Scientist: Which surface does the binder cover on this PTS EIIB type-4 domain-containing protein from Gemmatimonadota?

Colleague: It lies across two helical stretches and the loops beside them, a mix of hydrophobic patches and charged side chains. The structures and binding effects here are all computed, not measured.

Scientist: The target sequence is: MSVELFRIDDRLIHGQVVVGWGQPLGIAFIVLVDDDVRSSEWEQELYRMGVPPDVSVIFADVQEGIAQLAAWQADGRRGIVLTGDIGAMARLVEGTHAVETVNVGGIHFREGRRERLRYVYLSDAEAAALARLGEHGVEVTAQDVPTGRRVPLAELVT

The starting binder, a 64-residue minibinder and our first reference, is: MSRKEKIMMLIKMAENIEDDIEFIIELLERIIEEGNDEELEKELKEFIKSLIHLIRKFLKLLRQ

Structure prediction before any mutation:
Amino acid sequence: MSVELFRIDDRLIHGQVVVGWGQPLGIAFIVLVDDDVRSSEWEQELYRMGVPPDVSVIFADVQEGIAQLAAWQADGRRGIVLTGDIGAMARLVEGTHAVETVNVGGIHFREGRRERLRYVYLSDAEAAALARLGEHGVEVTAQDVPTGRRVPLAELVT
Amino acid sequence: MSRKEKIMMLIKMAENIEDDIEFIIELLERIIEEGNDEELEKELKEFIKSLIHLIRKFLKLLRQ
Repeated sequence: MSVELFRIDDRLIHGQVVVGWGQPLGIAFIVLVDDDVRSSEWEQELYRMGVPPDVSVIFADVQEGIAQLAAWQADGRRGIVLTGDIGAMARLVEGTHAVETVNVGGIHFREGRRERLRYVYLSDAEAAALARLGEHGVEVTAQDVPTGRRVPLAELVT
Repeated sequence: MSRKEKIMMLIKMAENIEDDIEFIIELLERIIEEGNDEELEKELKEFIKSLIHLIRKFLKLLRQ
């Protein structure tokens, strides 16, 4: 299996992804699944600047992600699939039935969200969406970097 | 790239700089609590290199 991490991170591509996960996992590609970024040349330029030249960046909307996940899983190189929010990841999971684990990274404060962890803020609806993933058999954990504590789903949603 | 888009890019870069600094602080706190080891120190150095690179790109974009 070539996709090593399915991660929700509202900063998408940044130091925790590239340095924290990408280096120790030996990542050769990152797929950024986000409907808005897919249509935004300047955001794509920003995210390409954030990765080393030997790491490929693929931009996809959610529909493209659903259609292409099998190809990324079959890739001989190691990859990360990122979404910027829980909704996009849930759509990817539900559209493919091929995502077994989901990592929750940083989700910053926004009005309507409450602190669950130092780095994770969720609205009640977002917490319910994560809980629903767990009810459908997806292993959901929060972990900012591999050396950090793995936080179980129950701690995020209660 | 429009002036608005440039400013939005700078804002997102500044947010990433903030996140990297916050994480560096967390690594330093872990060194205090758990004691220094080679893996934590290596991770700290890599994040600092990443932060320096990002700041240099930020400055370059400002001058364009």

How does it sit?

Colleague: Its first helix runs from the target's W42 and L46, past R11, to R118 and T147. Its second helix lays F47 against the target's G15, Q16, V19 and G20.

Scientist: What happens with D19E+F47M in the binder?

Colleague: Predicted binding is reduced. Binder E19 keeps the aspartate's salt bridge to target R11 and hydrogen bond to target H108, and also reaches target H14. Binder M47 touches target G15 and V19 but loses the ring's contacts with Q16 and G20. That thinner packing may matter, though the two mutations aren't separated here.

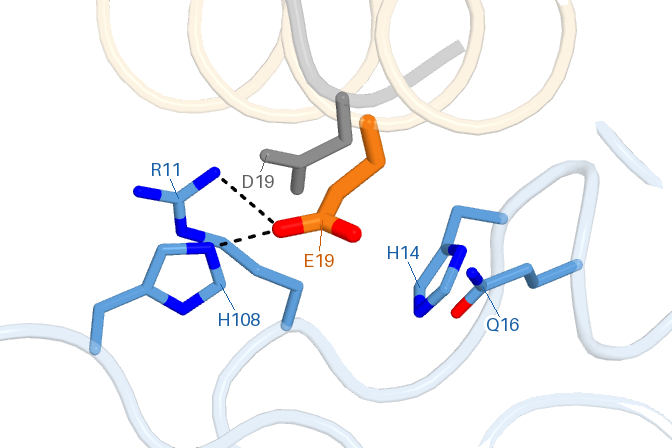
D19E beside target R11, H14, Q16 and H108, with the old side chain gray, the new one orange and target residues blue. Each close-up shows one of several predicted models, with close polar atoms joined by dashes; some don't hold up in repeat predictions, and the text doesn't count them.

Scientist: And E5I+E29R?

Colleague: This variant improves predicted binding and becomes the reference. Binder position 5 still packs against target W42, now with a hydrophobic side chain that plausibly suits the indole better. Binder E29 only grazed target R118, and R29 has no lasting contact. Nearby, binder R30 gains a salt bridge to target D144, and binder E26 no longer sits close to that like charge. Either mutation could be responsible.

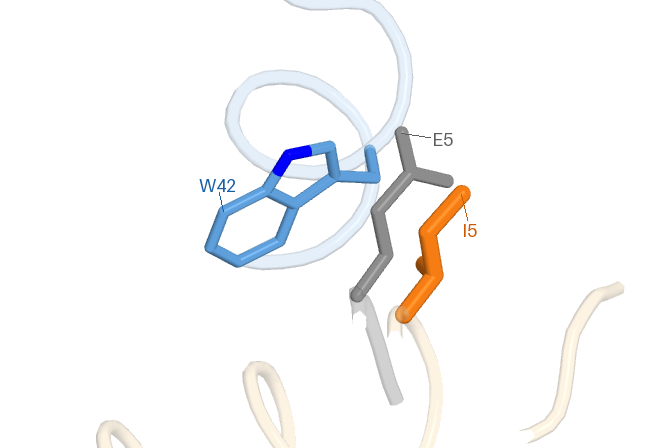
E5I next to target W42.

Scientist: What does F47M do alone?

Colleague: It greatly reduces predicted binding. Again methionine keeps target G15 and V19 while giving up Q16 and G20. Glycines leave a shallow surface that a flat ring may cover better than a flexible chain. The binder also loses R30's salt bridge and E43's hydrogen bond to target T147, so the cost may not be purely local.

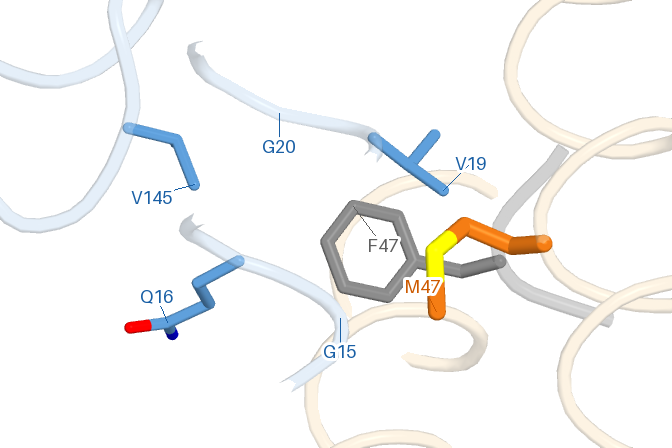
F47M among target G15, Q16, V19, G20 and V145.

Scientist: How does D20Y+R30H fare?

Colleague: Predicted binding is sharply reduced. Binder Y20 rests on target G15 and V19, where aspartate only brushed G15, but H30 has no stable contact in place of the salt bridge to target D144. The pose shifts, and binder E26 loses its salt bridge to target R118. The bulky tyrosine, the missing charge or both could be behind that.

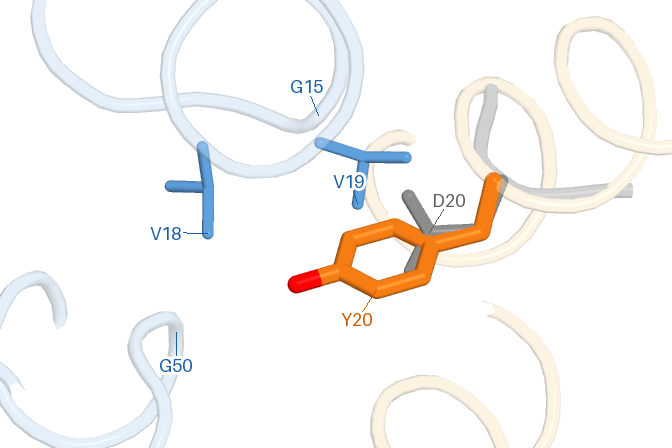
D20Y near target G15, V18, V19 and G50, with the old binder laid onto the new pose.

Scientist: What about R30M?

Colleague: That reduces predicted binding. Methionine is long but uncharged, so the salt bridge to target D144 goes, leaving a faint touch on target T147. As a single mutation, it suggests that the positive charge at binder position 30 is useful.

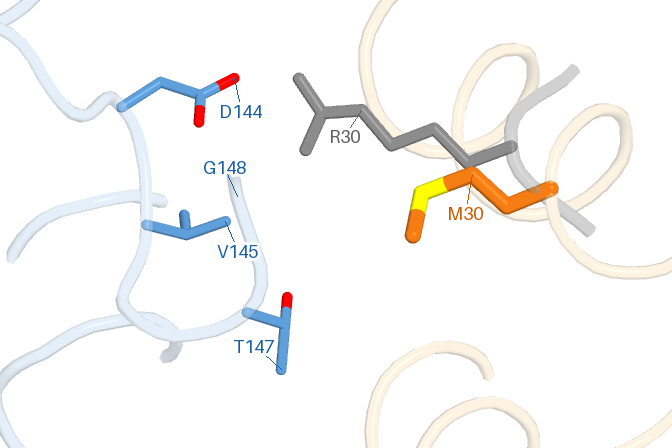
R30M beside target D144, V145, T147 and G148.

Scientist: And E15Q?

Colleague: Predicted binding is essentially unchanged, so the reference stays. Binder E15 scarcely meets target R11, while glutamine makes a backbone hydrogen bond with it. The acid's charge seems to contribute little here.

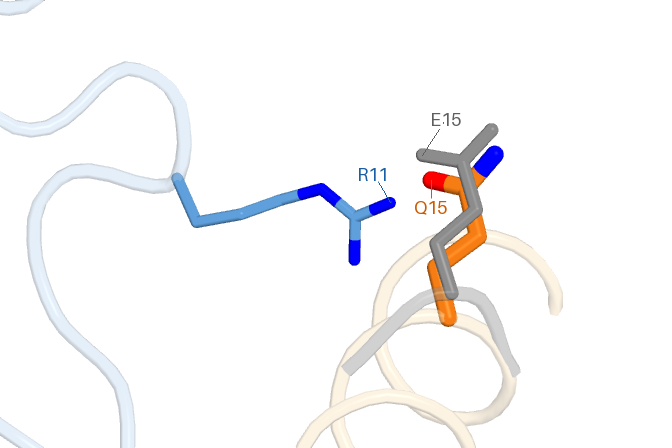
E15Q next to target R11.

Scientist: What comes of M13W+F47N?

Colleague: A large reduction in predicted binding. In the reference, binder M13 lies on target L46, and binder F47 covers the patch around target G15 and V19. The variant has no reliably predicted pose, so its contacts can't tell us which mutation is to blame.

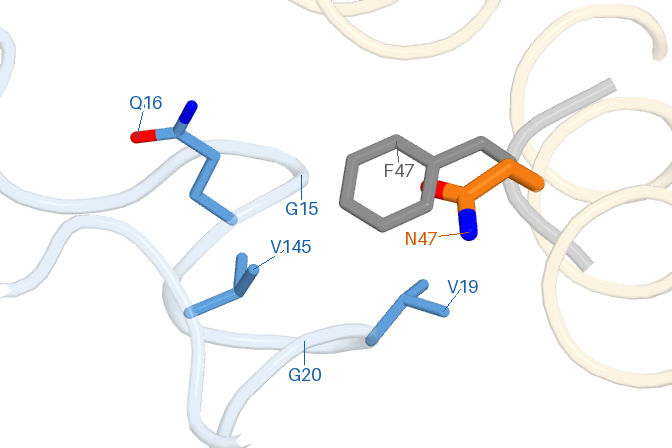
F47N with target G15, Q16, V19, G20 and V145.

Scientist: How about M9W+E46M?

Colleague: Predicted binding is reduced. Binder M9 packs on target W42 and L46; tryptophan adds E45 and M49, plus a hydrogen bond to W42's backbone. Binder M46 settles on target V19, which the glutamate hardly reached. These added contacts don't explain the loss.

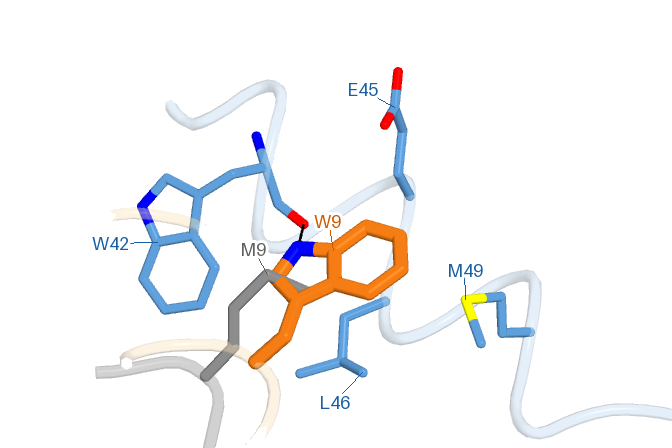
M9W against target W42, E45, L46 and M49.

Scientist: And M13Y?

Colleague: Here predicted binding is reduced. Tyrosine meets target L46 just as methionine does, so the contacts offer no clear cause. Perhaps a flexible side chain fits that leucine better than a rigid ring.

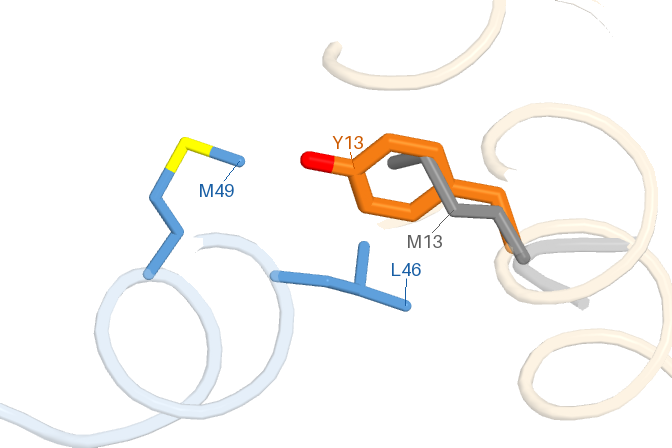
M13Y near target L46 and M49.

Scientist: What does E15D+F47H do?

Colleague: It leaves predicted binding about unchanged and isn't kept. Binder D15, like the glutamate, only skims target R11. Binder H47 keeps target G15 and V19 but loses Q16 and G20, as methionine does, so that loss isn't always costly. Its flat ring may help, as may new hydrogen bonds from binder D19 to target H14 and from binder D20 to target G15's backbone.

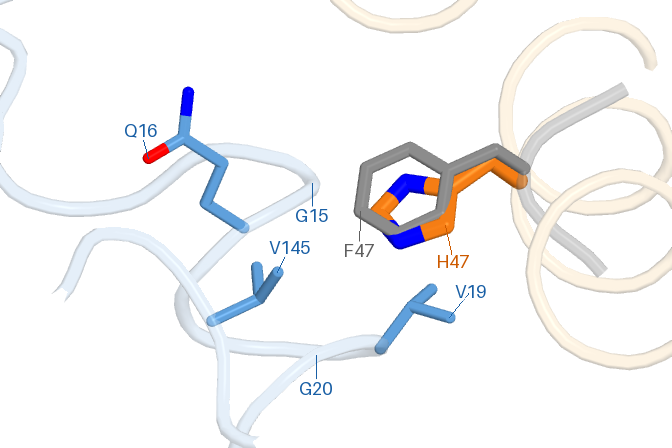
F47H among target G15, Q16, V19, G20 and V145.

Scientist: And F47L+K57V?

Colleague: Predicted binding is greatly reduced. Binder L47 holds only the G15 and V19 part of the phenylalanine's target patch. Binder V57 still touches target M49 but can't make lysine's hydrogen bond to its backbone, although binder H53 picks one up. Hydrophobicity alone seems insufficient, but the cost can't be divided between the mutations.

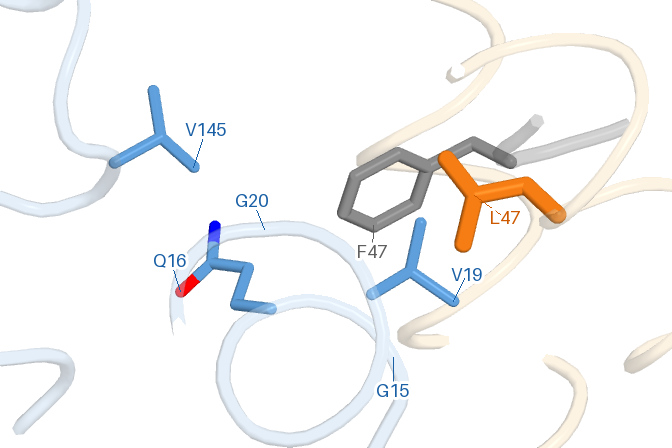
F47L with target G15, Q16, V19, G20 and V145.

Scientist: What happens with S50Y?

Colleague: Predicted binding is improved, and this is the new reference. The binder's serine barely reached target V19. Tyrosine spreads over target H14, G15, V18, V19 and G50, and hydrogen-bonds to that last glycine's backbone. It appears to fill unused space with a large side chain ending in a polar group, outweighing binder K57's lost hydrogen bond to target M49.

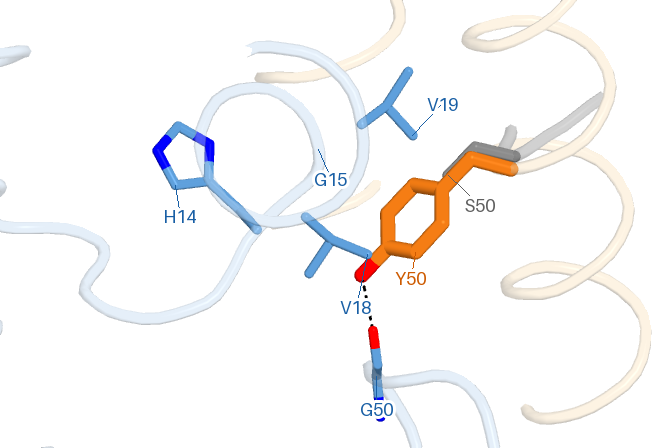
S50Y against target H14, G15, V18, V19 and G50.

Scientist: How does M9F compare with that?

Colleague: It reduces predicted binding. Phenylalanine touches the same target residues as methionine does in this reference: W42, E45, L46 and M49. However, binder Y50 loses target H14, and binder H53 loses its hydrogen bond to target M49's backbone. The stiffer ring may nudge the rest of the interface.

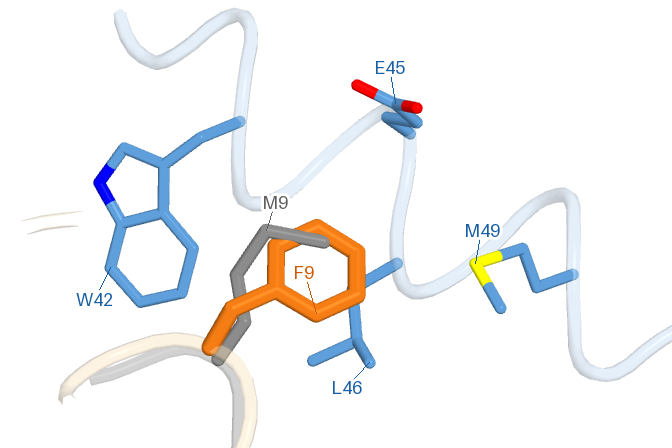
M9F against target W42, E45, L46 and M49.

Scientist: And F47S+Y50W?

Colleague: The pair reduces predicted binding by a wide margin. Binder S47 retains just a light touch on target V19. Binder W50 covers much of the tyrosine's patch but loses target H14 and the hydrogen bond to target G50. Neighbouring contact sites thin out together, which probably accounts for the drop.

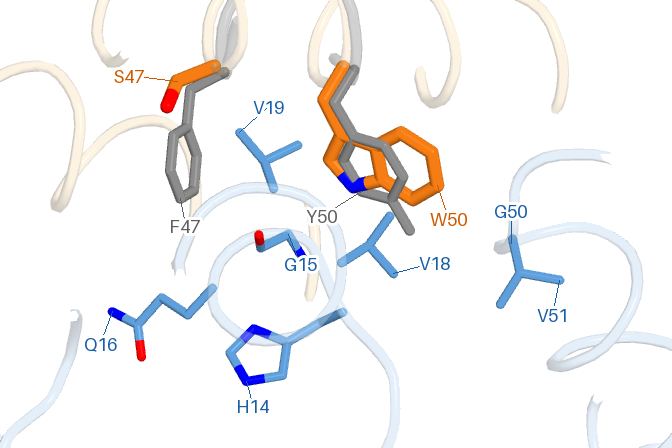
F47S+Y50W among target H14, G15, Q16, V18, V19, G50 and V51.

Scientist: What about M9H+E26N?

Colleague: Predicted binding is strongly reduced. Binder H9 packs on target W42 and hydrogen-bonds to its backbone, but leaves E45, L46 and M49. Binder N26 touches target R118 without the glutamate's salt bridge, and binder R30's bridge to target D144 goes too. Both hydrophobic packing and charge pairing suffer, and either could matter.

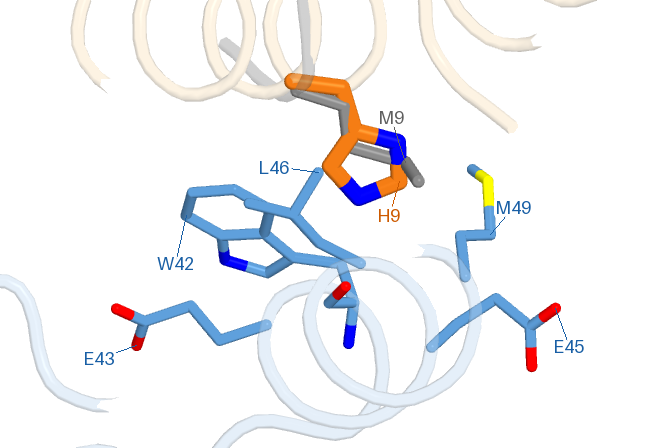
M9H near target W42, E43, E45, L46 and M49.

Scientist: And Y50R?

Colleague: Predicted binding stays roughly unchanged, and tyrosine remains in the reference. Arginine loses target V18 but keeps H14, G15, V19 and the hydrogen bond to G50's backbone. That suggests binder position 50 needs reach and a hydrogen-bond donor more than a ring.

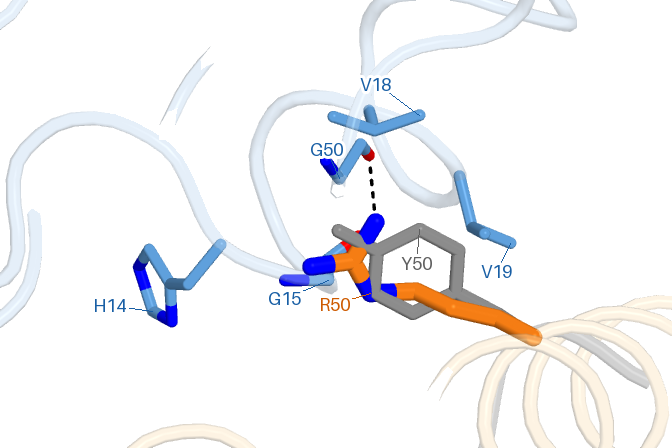
Y50R against target H14, G15, V18, V19 and G50.

Scientist: What does E26Q+F47N do?

Colleague: It leaves predicted binding about unchanged, so it isn't carried forward. Binder Q26 gives up the salt bridge to target R118, and N47 keeps only target V19. New contacts, including binder N16 on target H14, don't clearly explain this tolerance. Binder Y50 may help hold the region, but in any case neither the bridge nor the phenylalanine looks indispensable in this setting.

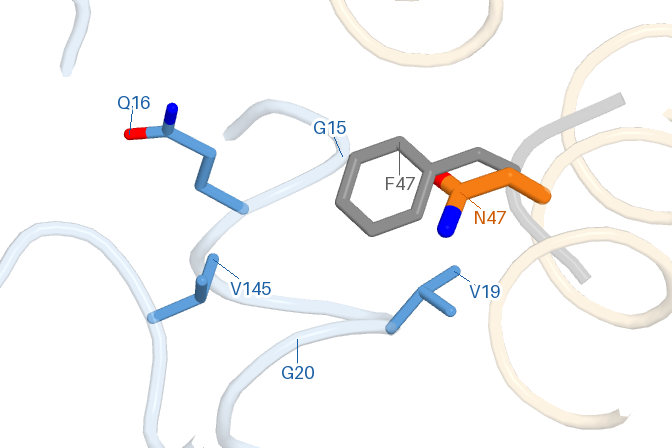
F47N with target G15, Q16, V19, G20 and V145.

Scientist: And N16S+E43L?

Colleague: Predicted binding is improved, and the variant becomes the reference. Binder position 16 stays marginal, brushing target H14 instead of R11 and I13. Binder L43 trades glutamate's hydrogen bond to target T147 for packing on target V145. Leucine against valine is a plausible gain, though its effect isn't isolated from the serine's.

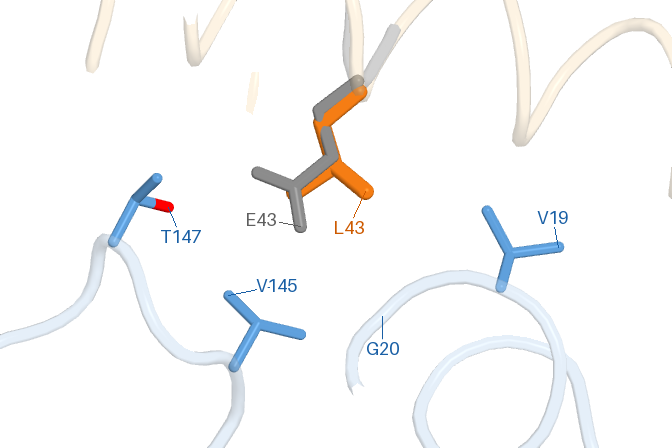
E43L beside target V19, G20, V145 and T147.

Scientist: Which design comes out best overall?

Colleague: That one, carrying E5I+N16S+E29R+E43L+S50Y. Its predicted binding is greatly improved over the start, and its interface is modelled with confidence. Its sequence is: MSRKIKIMMLIKMAESIEDDIEFIIELLRRIIEEGNDEELEKLLKEFIKYLIHLIRKFLKLLRQ

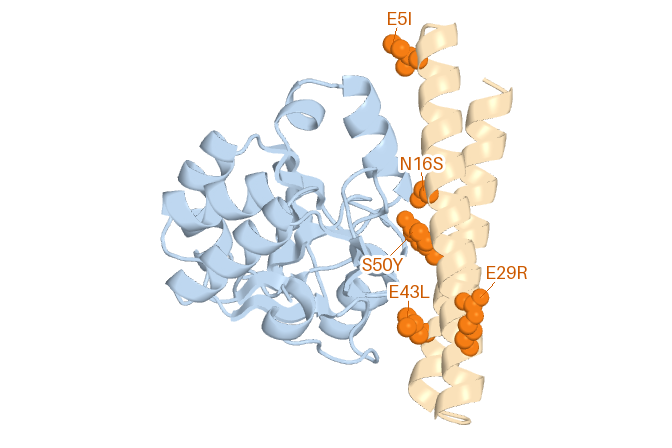
The whole final complex, with the target pale blue, the binder pale orange and side chains that differ from the start as orange spheres.

Scientist: So what does this target want from a binder?

Colleague: The predictions favor covering the target's glycine and valine patch, around G15, V19 and G50. Binder position 50 does well with a long side chain that hydrogen-bonds to the target backbone, either tyrosine or arginine. Phenylalanine is the safest choice at binder position 47: methionine is costly, while histidine and asparagine are each tolerated in one combination.

Against target W42, L46 and M49, they favor methionines at binder positions 9 and 13, where every variant with a ring fares worse. Isoleucine at binder position 5 and leucine at 43, facing target W42 and V145, belong to improved variants, though neither is tested alone.

Among polar contacts, binder R30 paired with target D144 has the clearest support. The best design also keeps binder E26 against target R118 and binder D19 against target H14 and H108, with less evidence that they are needed. The things to avoid are removing the charge at binder position 30, thinning the contacts at 47 and 50 together, and assuming that a bulkier side chain with more contacts improves predicted binding.